# A helical minibinder against RNA polymerase subunit sigma-24

The starting design is a 75-residue minibinder that lays two helices against sigma-24, an RNA polymerase subunit from Bacteroidales.

Target sequence, possibly a single domain: MESKEFRKRIIPLGQKLFRYASGLLHDSQEAEDVVQDIFIKLWNMRDRIEEVKNLDAFTFRMTRNLCLDKIKARRIRFFGDPGEAGVPEPEVYERNPEEQTELKDTISKIHGIINNLPEQQKSIIHLRDVEEYSYEEISEMMGMEINAVRVTLSRARRTVREMLSKIHQPWKI

Starting binder: MTLREKIREEIRKLFFLSFNKRYLKFAIKIMKWFNDDDDDDDIRKIIKRWEKEVKELEERIKKVEKILDELEDKE

This is the structural model for those sequences.
Amino acid sequence: MESKEFRKRIIPLGQKLFRYASGLLHDSQEAEDVVQDIFIKLWNMRDRIEEVKNLDAFTFRMTRNLCLDKIKARRIRFFGDPGEAGVPEPEVYERNPEEQTELKDTISKIHGIINNLPEQQKSIIHLRDVEEYSYEEISEMMGMEINAVRVTLSRARRTVREMLSKIHQPWKI
Amino acid sequence: MTLREKIREEIRKLFFLSFNKRYLKFAIKIMKWFNDDDDDDDIRKIIKRWEKEVKELEERIKKVEKILDELEDKE
């Protein structure tokens, strides 16, 4: 497989993995490093990629393992650091600094809320509501029955809604 | 400077733009969930503003994708 063909096939996957890794690591540089490591592994097996029945599930699990290893290596990492979410600095079109700050704050808040969920809830709400995978795809990725996925998702959405409503109070002027 | 460095830079831009787009779309989904049987005009205005931002991010993503295609054709 040629380098150009490989990149075209793998870049959309890399976007998904970057978003997931960013959520786990709270550090955009580390998330980039994880995705790069995944790309290197995929390149080394590029002639066997067609043999992988579900590439998304395979790479999602690899990404999760790499992220968990990085988290374990830290040992001193504090929980709930949404202010340092590692959100990439957007290339901003807006000329109004106040609108730019509001958008960045909103993304950081949502990212932080997801990161505080229990691991299984976090993964499922991310896969369903951020990445828009089907229930069948998520069932395969997580190794869970579809009904268990639905129940877990319902719990995750309720928790996110509750957390956001506590923060959303500043929206009432 | 080098062709490979330019390609890497555009891929990085794509990752950051796609991150912002997807999380903003998620934020919109959550806000609509709050507003599902509600007439809160302030929430509707916020949603409309964010939907405009999503469209602008999509346009920027398309530009980066076009640049990537052109750079890869030179490779």
């Amino acid at each position: 497989m040629e380098s150009k063909e490989f990149r075209k096939r793998i870049i959309p996957l890399g976007q998904k993995l970057f978003r997931y890794a960013s959520g786990l690591l709270h550090d955009s540089q580390e998330a980039e490093d994880v995705v790069q490591d995944i790309f290197i592994k995929l390149w080394n097996m590029r002639d066997r990629i067609e043999e992988v029945k579900n590439l998304d599930a395979f790479t999602f699990r690899m990404t999760r393992n790499l992220c968990l290893d990085k988290i374990k290596a830290r040992r001193i990492r504090f929980f709930g650091d949404p202010g340092e979410a590692g959100v990439p600095e957007p290339e901003v079109y807006e000329r109004n600094p106040e609108e730019q700050t509001e958008l960045k704050d909103t993304i950081s808040k949502i990212h932080g809320i997801i990161n505080n969920l229990p691991e299984q809830q976090k993964s499922i709400i991310h896969l369903r509501d951020v990445e828009e995978y089907s229930y069948e795809e998520i069932s395969e990725m997580m190794g869970m029955e579809i009904n268990a996925v639905r129940v877990t998702l319902s719990r995750a959405r309720r928790t996110v809604r509750e957390m956001l409503s506590k923060i959303h109070q500043p929206w009432k002027i | 400077m080098t062709l490979r460095e330019k390609i890497r830079e555009e891929i990085r831009k794509l990752f950051f733009l796609s991150f912002n787009k997807r999380y903003l779309k998620f934020a919109i989904k959550i806000m609509k969930w709050f507003n599902d049987d509600d007439d809160d005009d302030d929430i509707r205005k916020i949603i409309k503003r964010w939907e405009k931002e999503v469209k602008e991010l999509e346009e920027r993503i398309k530009k980066v994708e076009k640049i990537l295609d052109e750079l890869e054709d030179k490779e």

The binder's first helix supplies most of the interface. Its Phe15 and Phe19 lie against target Phe18, while its Phe26 nestles among target Ile110, Ile114, Ile125 and Val130. The second helix adds salt bridges to target Lys4, Arg7 and Glu102.

None of these binders has been made or assayed; all structures and binding effects are predictions. Each variant applies a few replacements to the current lead, initially the starting design, and is compared with it.

## 1. Positions 19, 26 and 49

Changing phenylalanine 19 to valine, phenylalanine 26 to asparagine and arginine 49 to valine is predicted to weaken binding. Val19 falls short of target Ser22 and His111, Asn26 retains only target Val130, and the salt bridge to target Glu102 disappears. The binder also shifts, and any of these losses could contribute.

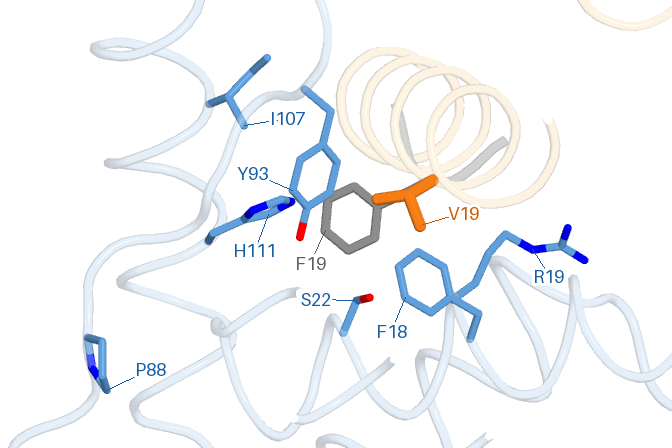
Phenylalanine 19 to valine, with the old side chain gray, the new one orange, and target residues including Phe18, Ser22 and His111 blue. Here and below, any dashes link polar atoms that lie close in one sampled model; the description keeps to bonds found in a majority of the models.

## 2. Positions 19, 23 and 60

Phenylalanine 19 to tyrosine, tyrosine 23 to methionine and arginine 60 to glutamine give a better predicted binder, which becomes the current lead. Tyr19 preserves the ring's packing and adds a hydrogen bond to target His111. Binder Met23 and Gln60 only graze the target, so that bond is a plausible cause, though it is not isolated.

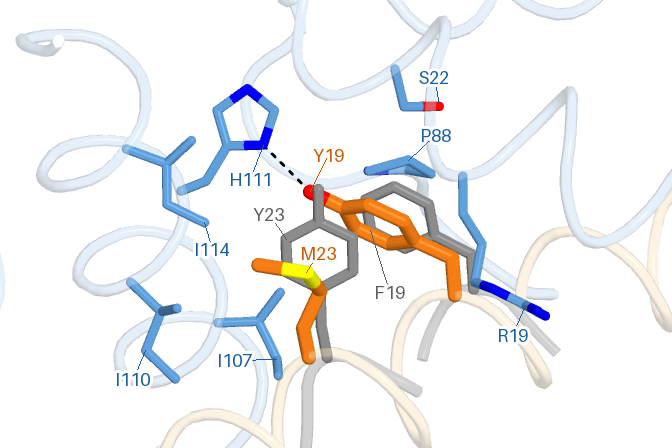
Phenylalanine 19 to tyrosine and tyrosine 23 to methionine, near target Arg19, Ile107 and His111.

## 3. Positions 19 and 72

Tyrosine 19 to methionine with glutamate 72 to arginine is computed to be strongly unfavorable. Met19 still packs but gives up the hydrogen bond to target His111. Arg72 loses the glutamate's contacts with target Lys4 and Arg7, whose positive charges probably repel it.

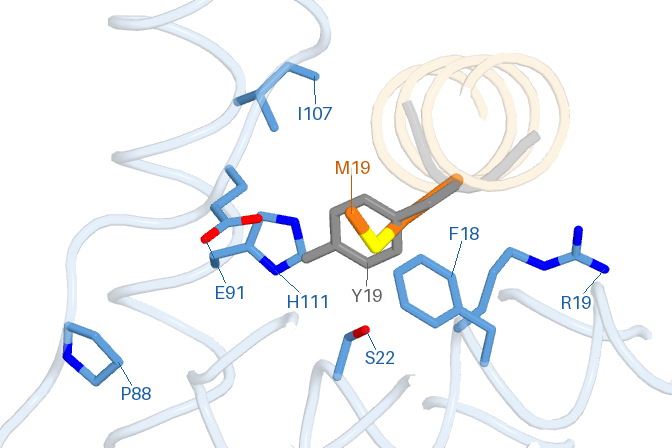
Tyrosine 19 to methionine, beside target Phe18, Arg19 and His111.

## 4. Positions 11, 33 and 56

The variant combining isoleucine 11 to leucine, tryptophan 33 to glutamate and glutamate 56 to aspartate is a far poorer predicted binder. Leu11 loses target Arg7, and the shorter Asp56 no longer pairs with target Arg95. Glu33 trades packing against target Arg157 for a salt bridge to target Arg161, apparently too little compensation.

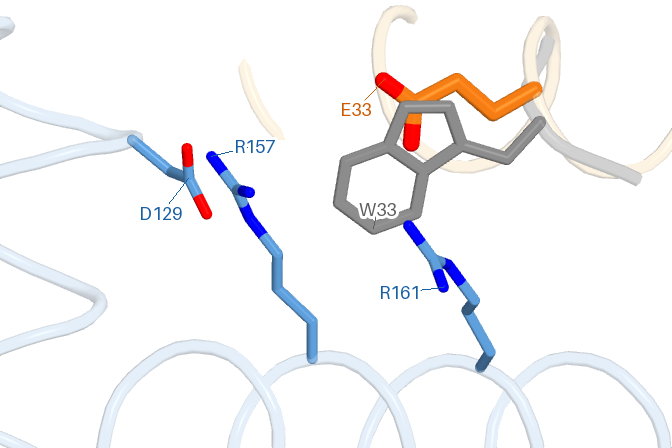
Tryptophan 33 to glutamate, with target Asp129, Arg157 and Arg161.

## 5. Positions 22 and 57

Arginine 22 to histidine with leucine 57 to phenylalanine is predicted to be beneficial, and both replacements carry forward. Binder Arg22 holds a positive charge close to target Arg19, whereas the mostly neutral histidine hydrogen-bonds to that residue. Binder Phe57 only brushes target Leu103, so relief of repulsion seems the likelier explanation.

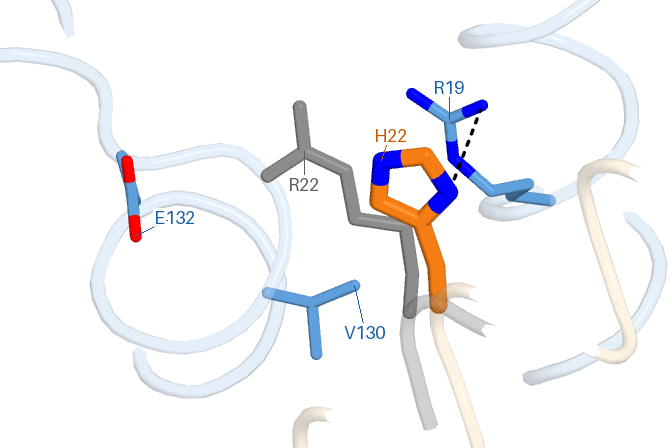
Arginine 22 to histidine, with target Arg19, Val130 and Glu132.

## 6. Positions 14 and 15

Together, leucine 14 to histidine and phenylalanine 15 to leucine are predicted to weaken binding greatly. His14 exchanges packing against target Gln15 for a hydrogen bond. Leu15 loses target Gly14, Val35 and Phe39, and the binder moves, suggesting that leucine cannot fill the space the ring occupies.

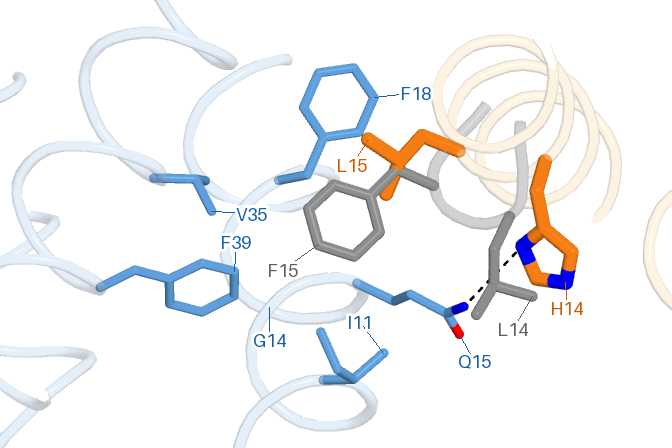
Phenylalanine 15 to leucine and leucine 14 to histidine, near target Gln15, Phe18, Val35 and Phe39.

## 7. Positions 12, 24 and 29

The combination of arginine 12 to histidine, leucine 24 to tyrosine and lysine 29 to tyrosine is predicted to be neutral, so the current lead stays. Tyr24 reaches target Ile107, and Tyr29 hydrogen-bonds to target Asp129 and Arg157. These gains may be offset as the binder shifts and loses its salt bridge to target Glu32 and the hydrogen bonds from its Tyr19 and His22.

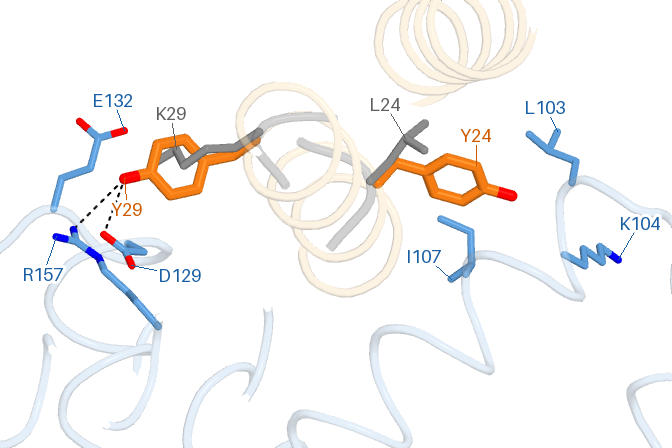
Lysine 29 to tyrosine and leucine 24 to tyrosine, with target Leu103, Ile107, Asp129 and Arg157.

## 8. Positions 11, 26 and 60

Isoleucine 11 to leucine, phenylalanine 26 to alanine and glutamine 60 to serine make a much poorer predicted binder. Ala26 touches only target Val130, abandoning the neighboring isoleucines. Lost hydrophobic burial is a likely cause, although Leu11 again loses target Arg7.

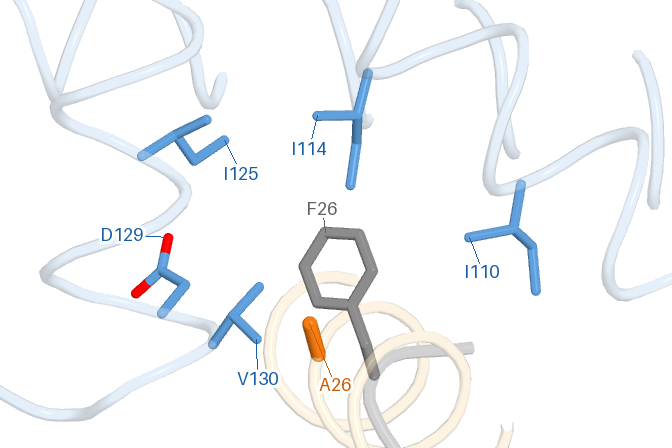
Phenylalanine 26 to alanine, with target Ile110, Ile114, Ile125 and Val130.

## 9. Positions 26, 53 and 75

Changing phenylalanine 26 to isoleucine, glutamate 53 to phenylalanine and glutamate 75 to glutamine is predicted to be highly deleterious. Ile26 also reaches only target Val130, suggesting that hydrophobicity without the ring's reach is insufficient. Phe53 keeps the contact with target Leu103, while Gln75 forfeits a salt bridge to target Arg7.

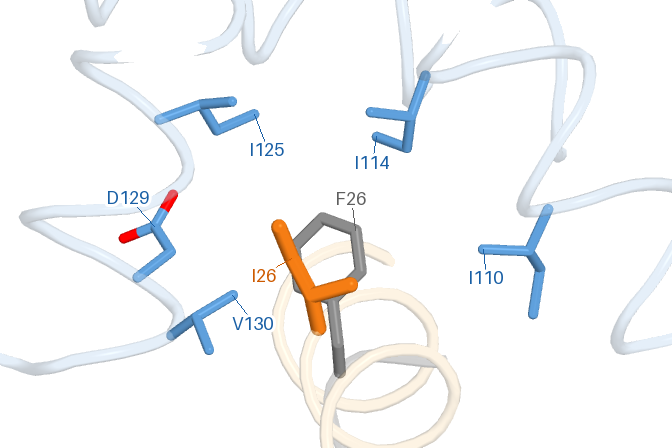
Phenylalanine 26 to isoleucine, near target Ile110, Ile114, Ile125 and Val130.

## 10. Positions 26, 49 and 75

A variant with phenylalanine 26 to valine, arginine 49 to tyrosine and glutamate 75 to threonine is computed to be very unfavorable. Val26 leaves the same target isoleucines uncovered, which again points to a need for the ring. The binder also changes position and sheds salt bridges to target Glu102 and Arg7.

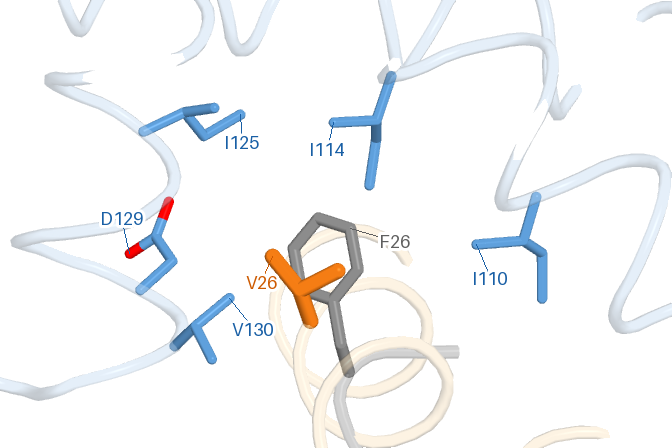
Phenylalanine 26 to valine, beside target Ile114, Asp129 and Val130.

## 11. Positions 11, 12 and 22

Isoleucine 11 to alanine, arginine 12 to tyrosine and histidine 22 to arginine are predicted to weaken binding sharply. Ala11 loses target Arg7 and Ile11, Tyr12 cannot form the salt bridge to target Glu32, and Arg22 returns a positive charge beside target Arg19. All three may share the cost.

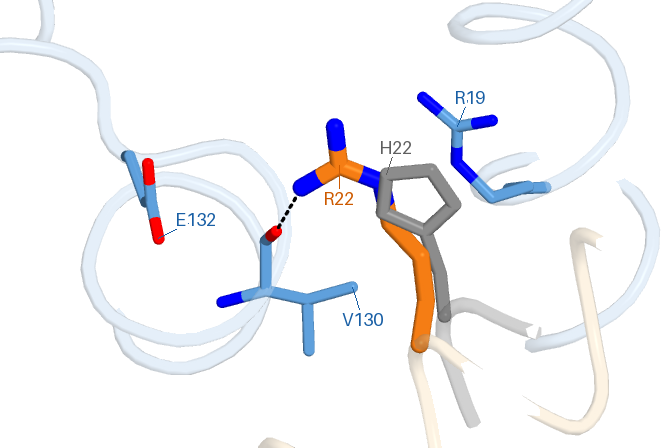
Histidine 22 to arginine, with target Arg19, Val130 and Glu132.

## 12. Positions 22 and 23

Returning histidine 22 to arginine and methionine 23 to tyrosine yields a poorer predicted binder. Yet Arg22 gains a salt bridge to target Glu132, and Tyr23 a hydrogen bond to target His126. Repulsion from target Arg19 may outweigh both, though the tyrosine's effect cannot be separated.

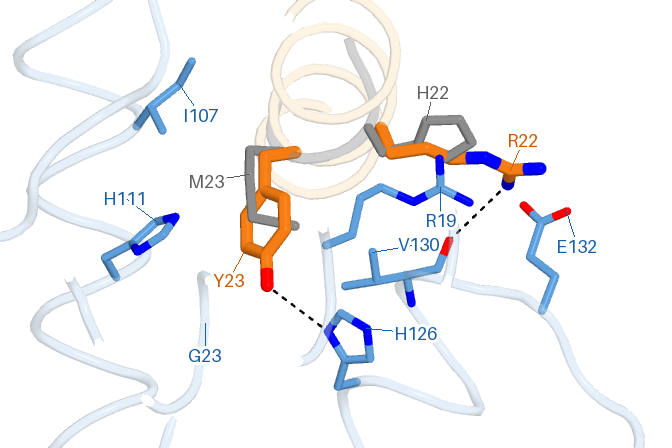
Methionine 23 to tyrosine and histidine 22 to arginine, near target Arg19, His111, His126 and Glu132.

## 13. Positions 16 and 75

Phenylalanine 16 to tyrosine with glutamate 75 to glutamine is predicted to be neutral, and neither is kept. Tyr16 adds hydrogen bonds to target Ser28 and Glu32. Perhaps balancing this, Gln75 reduces a salt bridge with target Arg7 to a hydrogen bond, and binder His22 loses its bond to target Arg19.

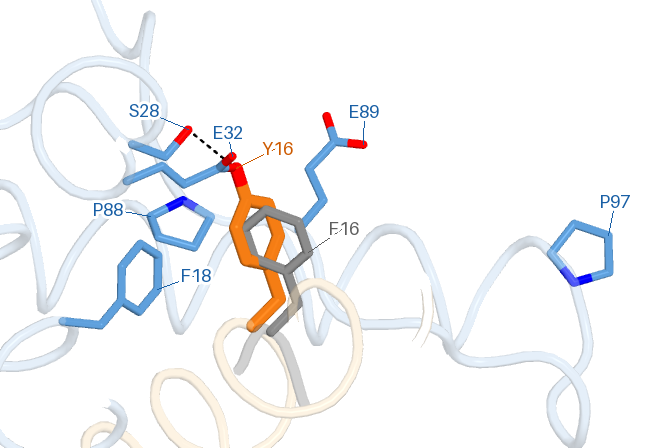
Phenylalanine 16 to tyrosine, with target Phe18, Ser28, Glu32 and Pro88.

## 14. Positions 16, 27 and 63

Phenylalanine 16 to histidine, alanine 27 to glycine and lysine 63 to glutamate are predicted to strengthen binding, and this variant becomes the current lead. His16 stays against target Phe18, hydrogen-bonds to target Glu32 and meets Glu91 in a target loop. Binder Lys13, Leu17 and Asn20 also engage that loop, though binder Phe26 and Ile30 lose some packing. The loop contacts may explain the gain. Binder Gly27 and Glu63 make little or no contact but could act indirectly.

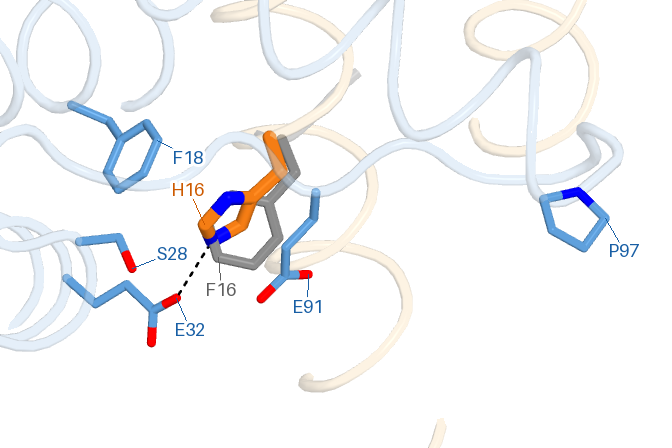
Phenylalanine 16 to histidine, with target Phe18, Glu32 and Glu91.

## 15. Positions 33, 56 and 75

Changing tryptophan 33 to tyrosine, glutamate 56 to glycine and glutamate 75 to leucine is computed to be unfavorable. The smaller Tyr33 loses target Arg157 and Val160, and removing the glutamates breaks salt bridges to target Arg95 and Arg7. Glycine may also loosen the binder's second helix.

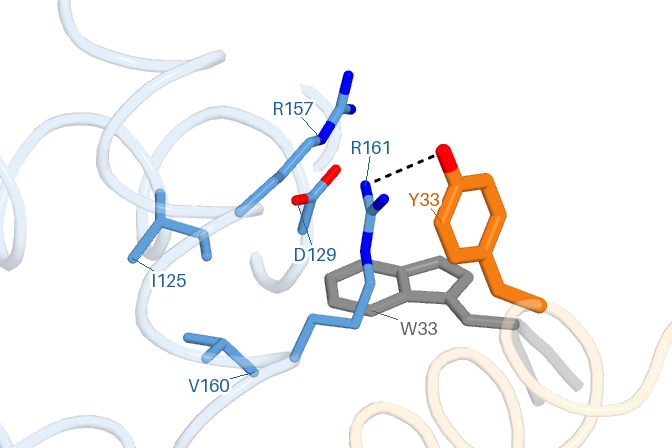
Tryptophan 33 to tyrosine, near target Arg157, Val160 and Arg161.

## 16. Positions 12 and 14

Arginine 12 to lysine with leucine 14 to valine leaves predicted binding about unchanged, and the current lead stays. Lys12 maintains the salt bridge to target Glu32, and Val14 still rests against target Gln15. Preserving charge and nonpolar contact appears sufficient here.

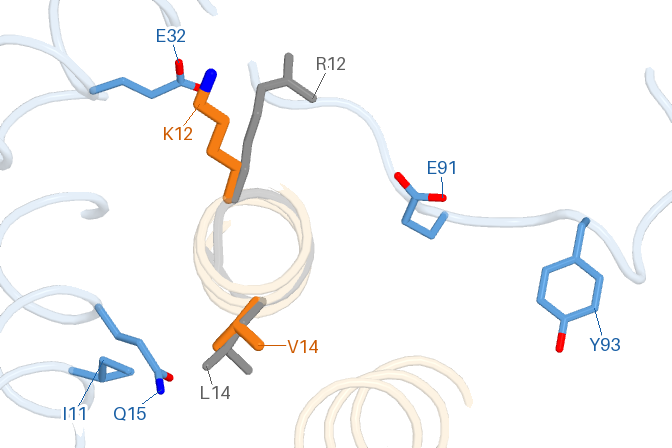
Arginine 12 to lysine and leucine 14 to valine, with target Gln15 and Glu32.

## What the target wants

The best design overall is variant 14, a far better predicted binder than the start, with a confidently modelled interface. It carries the replacements from variants 2, 5 and 14.

Final sequence: MTLREKIREEIRKLFHLSYNKHMLKFGIKIMKWFNDDDDDDDIRKIIKRWEKEVKEFEEQIKEVEKILDELEDKE

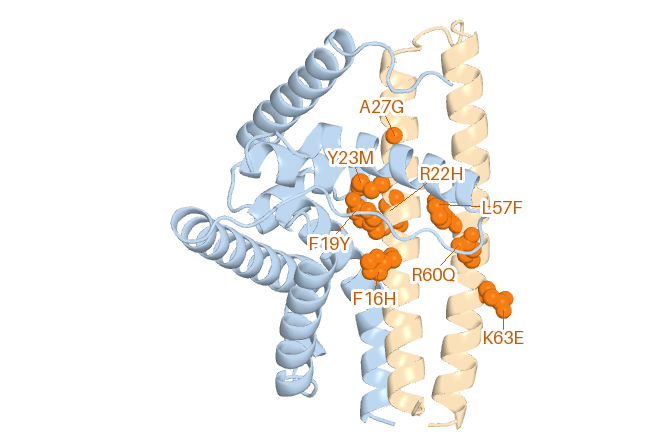
The final complex, with the target pale blue, the binder pale orange, and side chains that differ from the start as orange spheres.

Because replacements always come in groups, preferences at single positions are inferences. The predictions favor aromatic anchors along the binder's first helix: Phe15 against target Phe18, Val35 and Phe39, Phe26 against target Ile114 and Val130, and Trp33 against target Arg157. Between these anchors, they favor rings that both pack and hydrogen-bond, with binder His16, Tyr19 and His22 meeting target Glu32, His111 and Arg19, respectively.

Elsewhere on the binder, the predictions support isoleucine at 11, methionine at 23, a positive side chain at 12, and glutamates at 56 and 72 facing target Arg95 and Arg7. They argue against shrinking the anchors, removing those acidic partners, or placing a positive charge at binder position 22 beside target Arg19.